# Fitting a minibinder to a glycosyltransferase 2-like domain

Leucines, valines and prolines offer a binder hydrophobic surface to bury, but at this site they sit among many arginines. The chemical problem is to cover the nonpolar surface while accommodating charged groups that need water or a polar partner. The target is a glycosyltransferase 2-like domain-containing protein, and the binder has 88 residues.

Target sequence: MTLDILMPFYGRVDQFRSAVESVRAQTSADWRLVIVDDVYPDTSAGEWALGLDDPRISYLRNERNLGVSGNFNRCVSLIENDFAVIMGCDDVMRPGYVARIEQLRSRFPDADLLQPGVSVIDQNGDPALPLADRVKTVLRPRGPRPRVLGGEELAASLLRGNWCYFPSLCWRSSRLREFGFREDRRVVQDLTLIMQIVLSGGSLVLDDEVVFDYRRHAASVSSQGGVDGSKFAEEREVFYEAADRCDALGWHRAARVARRHVPSRLNALSELPAALRSGDSDGRRALLRHVLGGR

Starting binder: MSDYITFDEAIDEAREAGFDAYRDGDIATVEIEVGDETFIFESDENDDDSYIDKEIALVLIDAKKDASDEDFRLILKLLHALYKLFKE

Predicted starting complex, target first:
Amino acid sequence: MTLDILMPFYGRVDQFRSAVESVRAQTSADWRLVIVDDVYPDTSAGEWALGLDDPRISYLRNERNLGVSGNFNRCVSLIENDFAVIMGCDDVMRPGYVARIEQLRSRFPDADLLQPGVSVIDQNGDPALPLADRVKTVLRPRGPRPRVLGGEELAASLLRGNWCYFPSLCWRSSRLREFGFREDRRVVQDLTLIMQIVLSGGSLVLDDEVVFDYRRHAASVSSQGGVDGSKFAEEREVFYEAADRCDALGWHRAARVARRHVPSRLNALSELPAALRSGDSDGRRALLRHVLGGR
Amino acid sequence: MSDYITFDEAIDEAREAGFDAYRDGDIATVEIEVGDETFIFESDENDDDSYIDKEIALVLIDAKKDASDEDFRLILKLLHALYKLFKE
């Protein structure tokens, strides 16, 4: 079964080239790559990609900038096969990724989500483990791998905090098409969609074979949203919406976890020194609002 | 190494950061002295909420490494206040 690899593109061309070459270096041939350029100013990336003359690769440029979630939805509209990954243009897919996904799909044919093992790298490609990624090691469920998770247990686990690595996550395509990405969400659109799947009875396979390198950037959109507090406003919406849905399902333990969202509050607190150094008084207020406040 | 951090690993990292961290059976304790004040964080390994205590330890370790002494004291005081609230 061919894996659809969708690559929304807006970013550094050198990292983009490495990402594309990592897909071309897969040990399995059962993949198709669709690159969706969200009107990135440097058109040399597209010229390079088309010049590869690889029939498994398509390069498309949007007519206008759709933004992160809009471009993810454009990627979803281009899916042709039963499973897909929305790979970051700044990440590296290790040679065994497609093969490992094939193994997990075969072993767990009913799973909607497949989370393989992930290594974190910095902007230079060197191993890194900043606080955000160390926190994921605290939140991630225990147990032997691969492990199938679902129901209230999975909901509660993810509502403590999202321990998935979105660009490495393999999705059942029908679930992506059913829900899509909320375009009013910029930084937590992944948790939003994951929770819609889980609340609908979907399951996740958690694996530990490292087949993906996730690049962590100090100056990323996600990092900026931390210091100015905007990502936490989105997180509050996700957590409280999920809590209401969990209660409606009788998942009251998961609902309580979501309403408390303690790791999210702790994360906001950890950003406070950077916000103090930046001099952004609105950012400080937003962070403290999130640490201490309610709905 | 592991994609999951253990209680003992978190205690070891707290000690490496310079905190007085120790374990008595299922209970882990981190004690942090600033001036005349001592801030105490206890965690029960069997508590469903023990992941909160591990994260608190990681936040404190990161702040001790990377923040100014003034910012560290602010984070410590806020974290301890939240910790007390969550334990009540």
């Amino acid at each position: 079964m061919t894996l659809d690899i969708l690559m929304p593109f807006y970013g550094r061309v050198d990292q983009f080239r490495s990402a594309v070459e990592s897909v071309r270096a897969q040990t399995s041939a059962d993949w198709r790559l669709v690159i969706v350029d969200d009107v990135y100013p440097d058109t040399s990336a597209g010229e390079w990609a088309l010049g590869l003359d690889d029939p498994r690769i398509s390069y498309l440029r949007n007519e206008r900038n759709l933004g992160v979630s809009g471009n993810f939805n454009r990627c979803v509209s281009l899916i042709e096969n039963d499973f897909a990954v929305i790979m970051g243009c700044d990440d590296v897919m290790r040679p065994g990724y497609v093969a490992r996904i094939e193994q997990l799909r075969s072993r767990f044919p009913d799973a909607d989500l497949l989370q393989p093992g992930v290594s974190v790298i910095d902007q230079n490609g060197d191993p890194a483990l900043p606080l955000a990624d160390r926190v994921k090691t605290v939140l991630r469920p225990r147990g032997p791998r691969p492990r199938v998770l679902g129901g209230e247990e999975l909901a509660a686990s993810l509502l403590r905090g999202n321990w998935c690595y979105f660009p490495s996550l393999c999705w059942r395509s029908s679930r992506l098409r059913e829900f899509g990405f909320r375009e009013d969400r910029r930084v937590v659109q992944d948790l939003t969609l994951i929770m819609q799947i889980v609340l609908s009875g979907g399951s996740l396979v958690l694996d530990d074979e490292v087949v993906f390198d996730y690049r962590r950037h100090a100056a990323s959109v996600s990092s900026q949203g931390g210091v100015d507090g905007s990502k936490f406003a989105e997180e509050r919406e996700v957590f409280y919406e999920a809590a209401d849905r969990c209660d409606a399902l009788g998942w009251h333990r998961a609902a309580r976890v979501a309403r408390r969202h303690v790791p999210s509050r702790l994360n906001a607190l950890s950003e406070l020194p950077a916000a103090l150094r930046s001099g952004d008084s609105d950012g400080r207020r937003a962070l403290l609002r999130h640490v201490l406040g309610g709905r | 190494m592991s994609d999951y951090i253990t209680f003992d690993e978190a205690i070891d990292e707290a000690r490496e950061a310079g905190f007085d961290a120790y374990r008595d059976g299922d209970i882990a304790t981190v004690e942090i002295e600033v001036g005349d004040e001592t801030f105490i964080f206890e965690s029960d390994e069997n508590d469903d909420d023990s992941y909160i205590d591990k994260e608190i330890a990681l936040v404190l370790i990161d702040a001790k490494k990377d923040a100014s002494d003034e910012d560290f004291r602010l984070i410590l005081k806020l974290l301890h206040a939240l910790y007390k609230l969550f334990k009540e």

All structures and binding effects here are computed predictions, with no experimental measurements behind them.

At the start, the binder's second and third helices provide most of the contacts, assisted by its N-terminal loop. Each trial changes the baseline, meaning the best design so far, and is compared with it.

## Trial 1: A81K

Ala81, in the binder's third helix, has no steady contact with the target.

With lysine here, predicted affinity increases, and A81K enters the baseline. Lys81 makes no steady contact either, so the interface does not explain the gain. Lysine might suit the acidic binder's own surface, but that is conjecture.

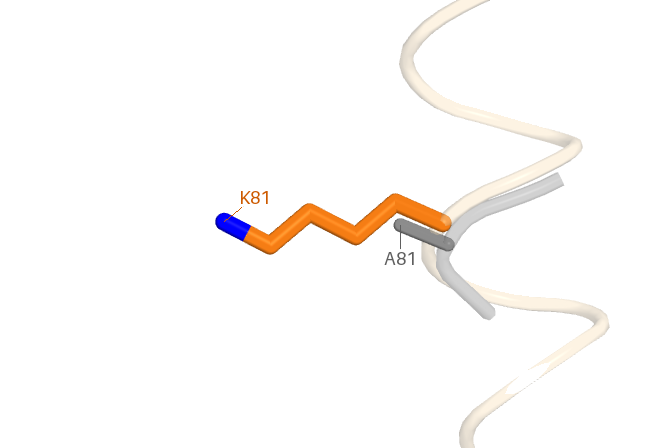
A81K, with no target residue near enough to draw; close-ups show the old side chain in gray, the new one in orange and target residues in blue. Only one of the repeated predictions is pictured each time, with dashes for its possible hydrogen bonds; the description keeps to bonds found in a majority of the models.

## Trial 2: Y51W

The binder's Tyr51, in the second helix, rests against Leu139, Arg160 and Pro263 of the target.

The variant is expected to be a much weaker binder and is dropped. The complex cannot be placed with confidence, leaving no new contacts to interpret. The larger ring may be hard to accommodate in this particular baseline.

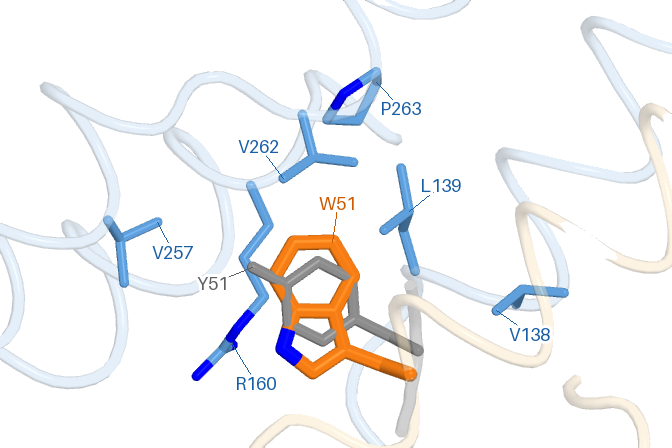
Y51W with target residues including Leu139, Arg160 and Pro263.

## Trial 3: A14L + E55L + A67F

Binder residues Ala14, in the first helix, and Ala67, in a loop, have no steady target partners. Glu55, in the second helix, lies against the target's Val135, Pro263 and Leu266.

Together the changes are predicted to stabilize the complex, and all are carried forward. Leu55 keeps the glutamate's partners and adds the target's Val138, while Phe67 reaches the target's Pro273. Leu14 stays clear of the interface. Binder residues Leu58, Val59 and Leu78 gain packing on Val135, Leu266 and Leu288, respectively, although the N-terminal loop loses its hydrogen bonds to the target's Thr137 and Arg140.

Burying a carboxylate among nonpolar groups is costly, so leucine plausibly suits position 55 better. An aromatic ring also pairs well with proline. No single change can be credited, however.

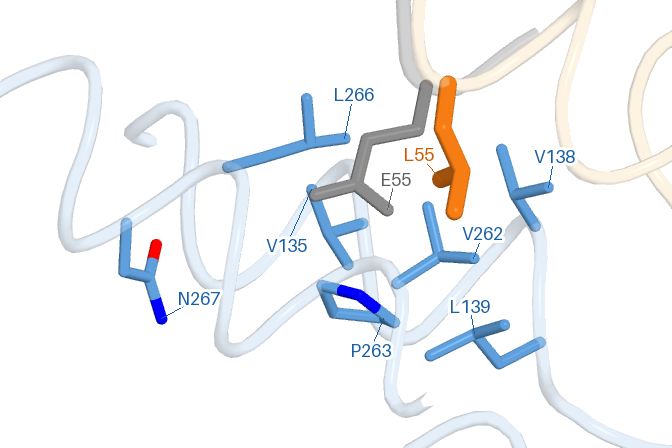
E55L amid target residues including Val135, Val138, Pro263 and Leu266.

## Trial 4: D3K

Asp3, in the binder's N-terminal loop, now only grazes the target's Arg142.

Reversing its charge is predicted to be harmless but brings no gain, so the baseline stays. Lys3 brushes the target's Thr137 and Arg140. Such loose contact probably leaves either charge largely surrounded by water.

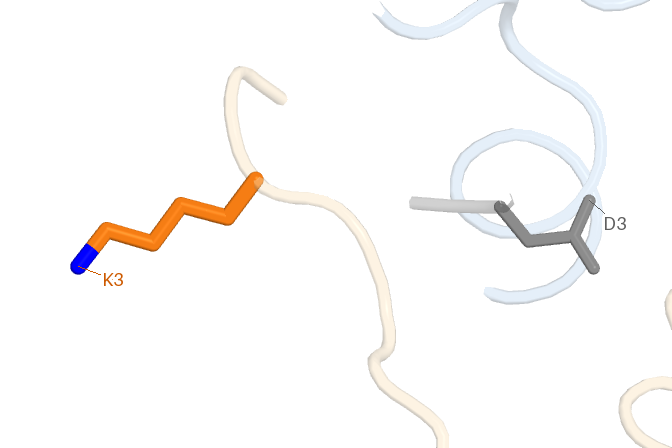
D3K, with the old binder overlaid on the new pose and no target residue within drawing range.

## Trial 5: M1F + I5L

Both positions lie in the binder's N-terminal loop. Met1 hardly reaches the target's Arg160, while Ile5 sits against its Val138.

Predicted affinity is essentially unchanged, and neither change is kept. Phe1 meets the target's Asp208, Leu5 preserves the Val138 contact, and the binder's Asp3 gains a salt bridge to Arg142. Contacts made by a potentially mobile end of the chain may be worth little.

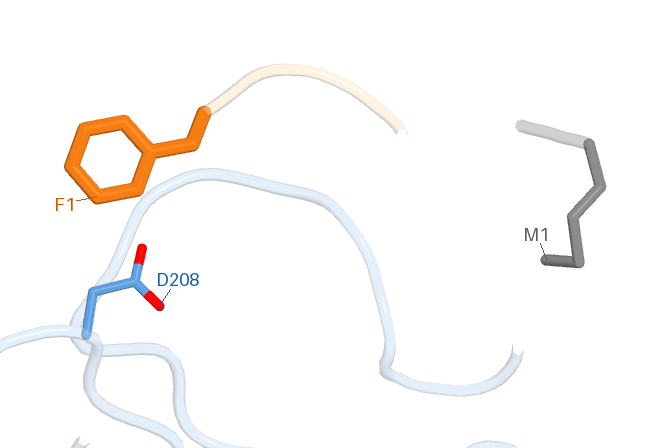
M1F beside the target's Asp208, with the old binder overlaid on the new pose.

## Trial 6: D3K + F19I + L85I

The binder's Asp3 grazes the target's Arg142, and Leu85, in the third helix, grazes its Leu292. Phe19, in a binder loop, has no steady partner.

This combination ranks about level with the baseline and is set aside. Lys3 skims the target's Thr137, Ile85 skims Leu292, and Ile19 makes no steady contact. The binder's Tyr4 now lies against the target's Pro141 and hydrogen-bonds to that residue's backbone and to Arg145. Exposed hydrogen bonds compete with water, which could explain why these bring no net benefit.

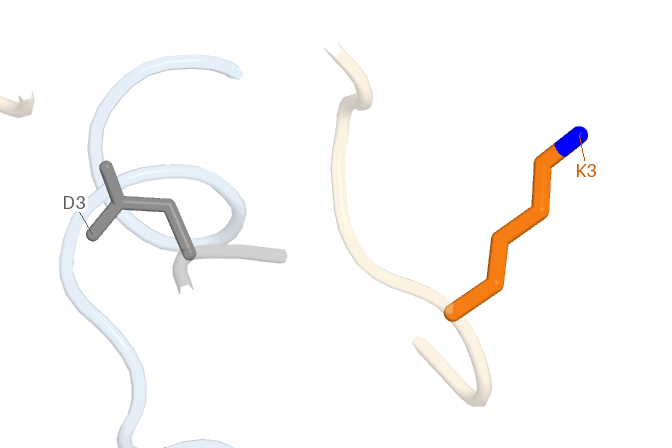
D3K on an overlay of the old binder and the new pose, with no target residue close enough to show.

## Trial 7: V59R + D62E

In the binder's second helix, Val59 contacts the target's Leu266 and Asp62 contacts its Leu131.

The pair is expected to give a stronger binder and joins the baseline. Arg59 still lies along Leu266, but also hydrogen-bonds to its backbone and to the target's Asn267 and Ser270. Glu62 retains the Leu131 contact.

Arginine seems well matched to this spot, since its hydrocarbon stem can cover the leucine while its tip reaches polar groups beyond valine's range. Glutamate generally favors helices more than aspartate does, so either change may contribute.

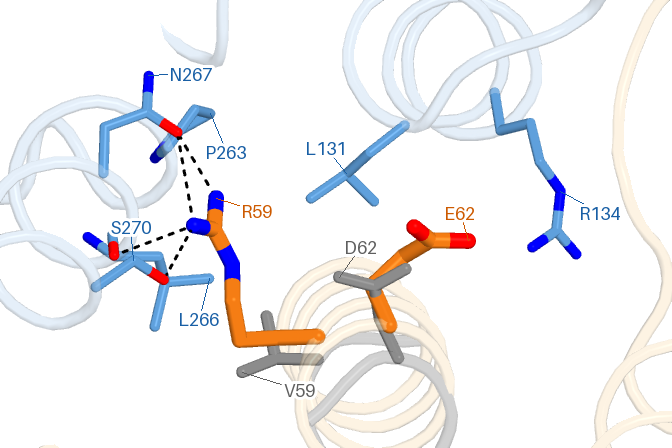
V59R + D62E with target residues including Leu131, Leu266, Asn267 and Ser270.

## Trial 8: F7I + Y51W

Phe7, in the binder's first helix, has no steady target contact. Tyr51 now rests on the target's Leu139 and Arg160.

The predicted effect is neutral, and the baseline is retained. Ile7 remains off the interface, while Trp51 keeps the tyrosine's partners and adds the target's Val262. The steep decline of trial 2 does not recur, which could reflect either F7I or the changes adopted since then.

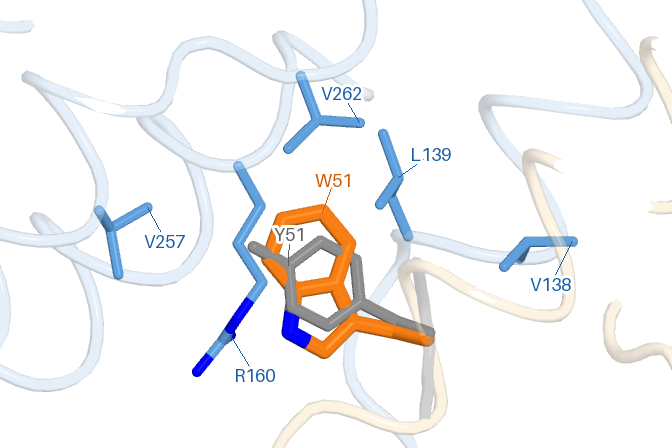
Y51W with target residues including Leu139, Arg160 and Val262.

## Trial 9: K54L + D71N

Lys54, in the binder's second helix, lies on the target's Val138, near the like charge of Arg142. Asp71, in the third helix, touches the target's Pro273 and forms a salt bridge with Arg277.

Predicted affinity decreases sharply, and the pair is discarded. No reliable binding arrangement emerges. Asparagine cannot form a salt bridge, so losing the Arg277 pairing is a plausible cause. Yet Lys54 may also matter despite its positive neighbor, and this trial cannot separate the two.

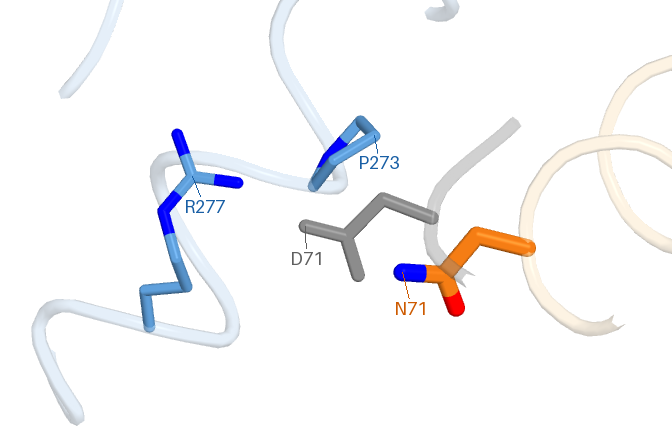
D71N with the target's Pro273 and Arg277.

## Trial 10: I32A + N46D

Neither Ile32, in the binder's second strand, nor Asn46, in a loop, steadily touches the target.

The ranking hardly moves, so neither change is adopted. Ala32 and Asp46 also lack steady contacts. Adding negative charge away from the interface apparently offers little, even against an arginine-rich site.

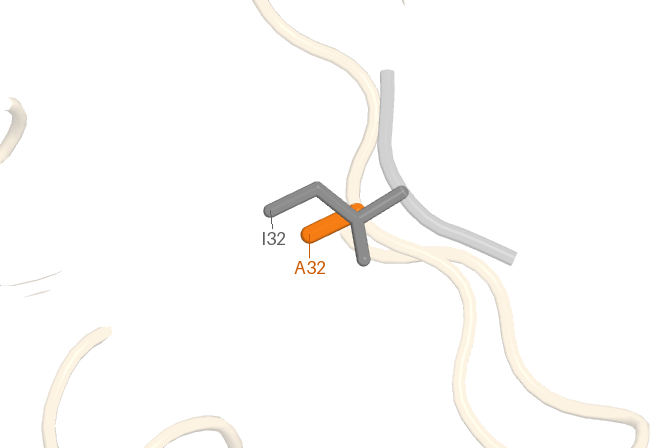
I32A, too far from the target for any of its residues to be drawn.

## Trial 11: L85I

The binder's Leu85 makes only glancing contact with the target's Leu292.

Isoleucine is predicted to be harmless without being helpful, and leucine stays. The contact remains just as faint. As in trial 6, this peripheral position seems indifferent to the side chain's branching.

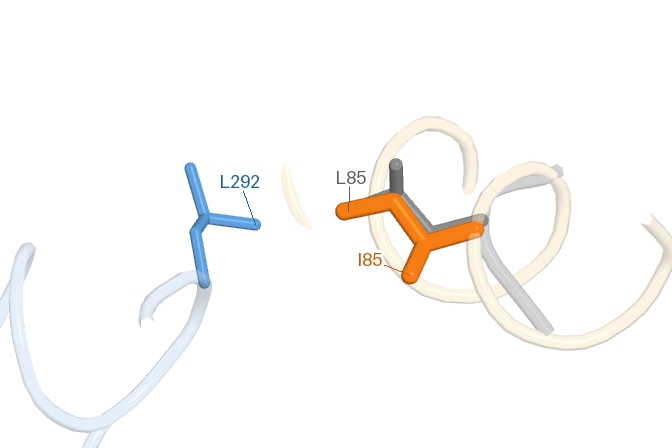
L85I beside the target's Leu292.

## Trial 12: E13W + L58W

Glu13, in the binder's first helix, forms a salt bridge with the target's Arg134. Leu58, in the second helix, lies against that same arginine and Val135.

The variant ranks lower and is not kept. Trp13 has no steady partner, so the salt bridge is lost. Trp58 contacts the target's Leu131 and Arg134 but gives up Val135. Losing either the charge pair or the leucine's fit could account for the decline.

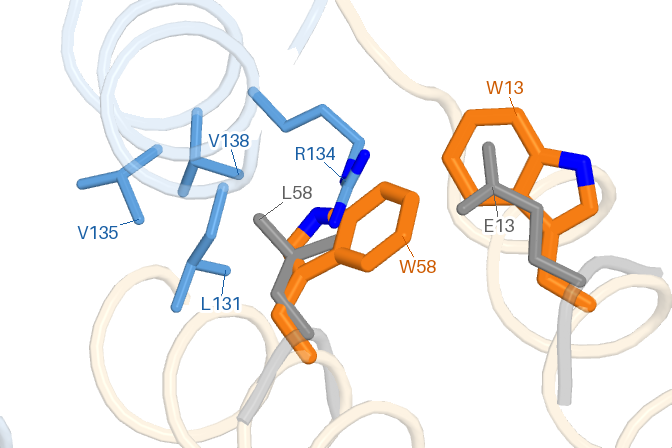
E13W + L58W with the target's Leu131, Arg134, Val135 and Val138.

## Trial 13: L55Y + L85G

The binder's Leu55 nestles among the target's Val135, Val138, Val262 and Pro263, while Leu85 skims its Leu292.

These changes are predicted to destabilize the complex severely and are dropped. Tyr55 loses Val138 but reaches the target's Leu139 and Leu266 and hydrogen-bonds to the backbone of Arg160. The binder's Tyr51 loses Leu139, Glu62 gains a salt bridge to the target's Arg134, and Gly85 has no steady contact.

Tyrosine may crowd the pocket and displace Tyr51, while glycine may loosen the third helix. Whichever dominates, the new polar contacts do not appear to compensate.

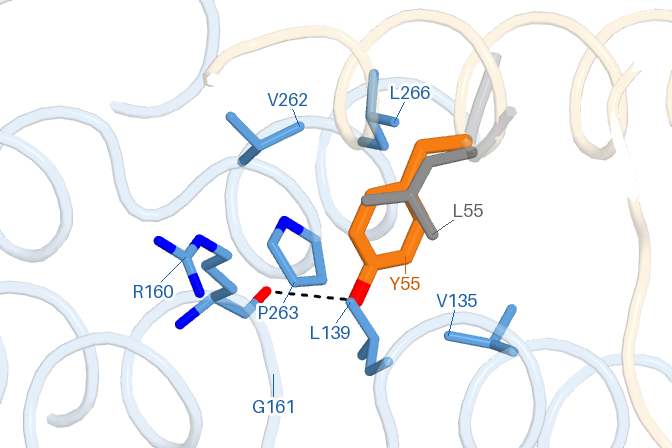
L55Y among target residues including Val135, Leu139, Arg160, Val262 and Pro263.

## Trial 14: Y51W

The binder's Tyr51 still sits against the target's Leu139 and Arg160.

Predicted affinity holds roughly steady, so tyrosine remains. Trp51 again keeps those partners and adds the target's Val262. F7I is therefore not needed for this tolerance. The changes adopted after trial 2 apparently allow the larger ring, though the contacts do not reveal how.

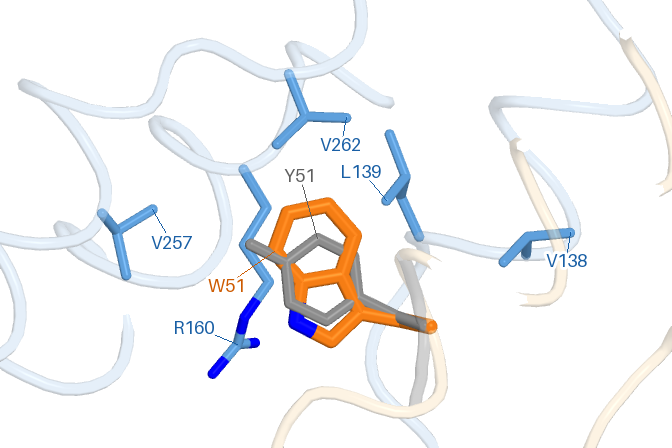
Y51W near the target's Val138, Leu139, Arg160, Val257 and Val262.

## The resulting design

The best design comes from trial 7 and carries A14L + E55L + V59R + D62E + A67F + A81K. It ranks far higher than the start, and its interface is predicted with confidence. In this model, the binder's Lys81 does reach the target's Leu292.

Final binder: MSDYITFDEAIDELREAGFDAYRDGDIATVEIEVGDETFIFESDENDDDSYIDKLIALRLIEAKKDFSDEDFRLILKLLHKLYKLFKE

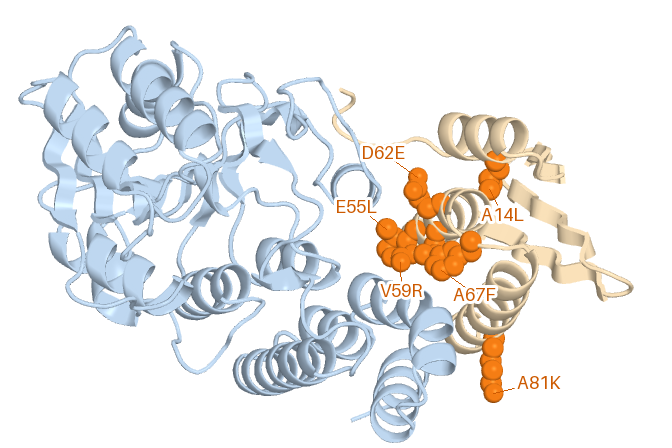
The whole final complex, with the target in pale blue, the binder in pale orange and side chains that differ from the start as orange spheres.

## What this target wants

The predictions favor a second helix with medium-sized hydrophobic side chains at its center: Leu55 among the target's Val135, Val138, Val262 and Pro263, and Leu58 against Arg134 and Val135. Position 51 accepts an aromatic ring on the target's Leu139 and Arg160, with tyrosine the safer choice across baselines. At position 59, the favored design uses arginine to combine packing on the target's Leu266 with hydrogen bonds to Asn267 and Ser270.

The binder's Phe67, Leu74, Ile75, Leu78 and Leu79 extend the nonpolar cover over the target's Leu269 and Pro273. Acidic residues meet the surrounding target arginines: Glu13 pairs with Arg134, Asp49 with Arg256 and Arg260, and Asp71 with Arg277.

The predictions argue against large rings at binder positions 55 and 58, glycine in the third helix, and removing Glu13, Lys54 or Asp71, although each warning comes from a paired change. Extra contacts in the N-terminal loop bring no predicted gain, and a contact gained elsewhere is best weighed against whatever it displaces.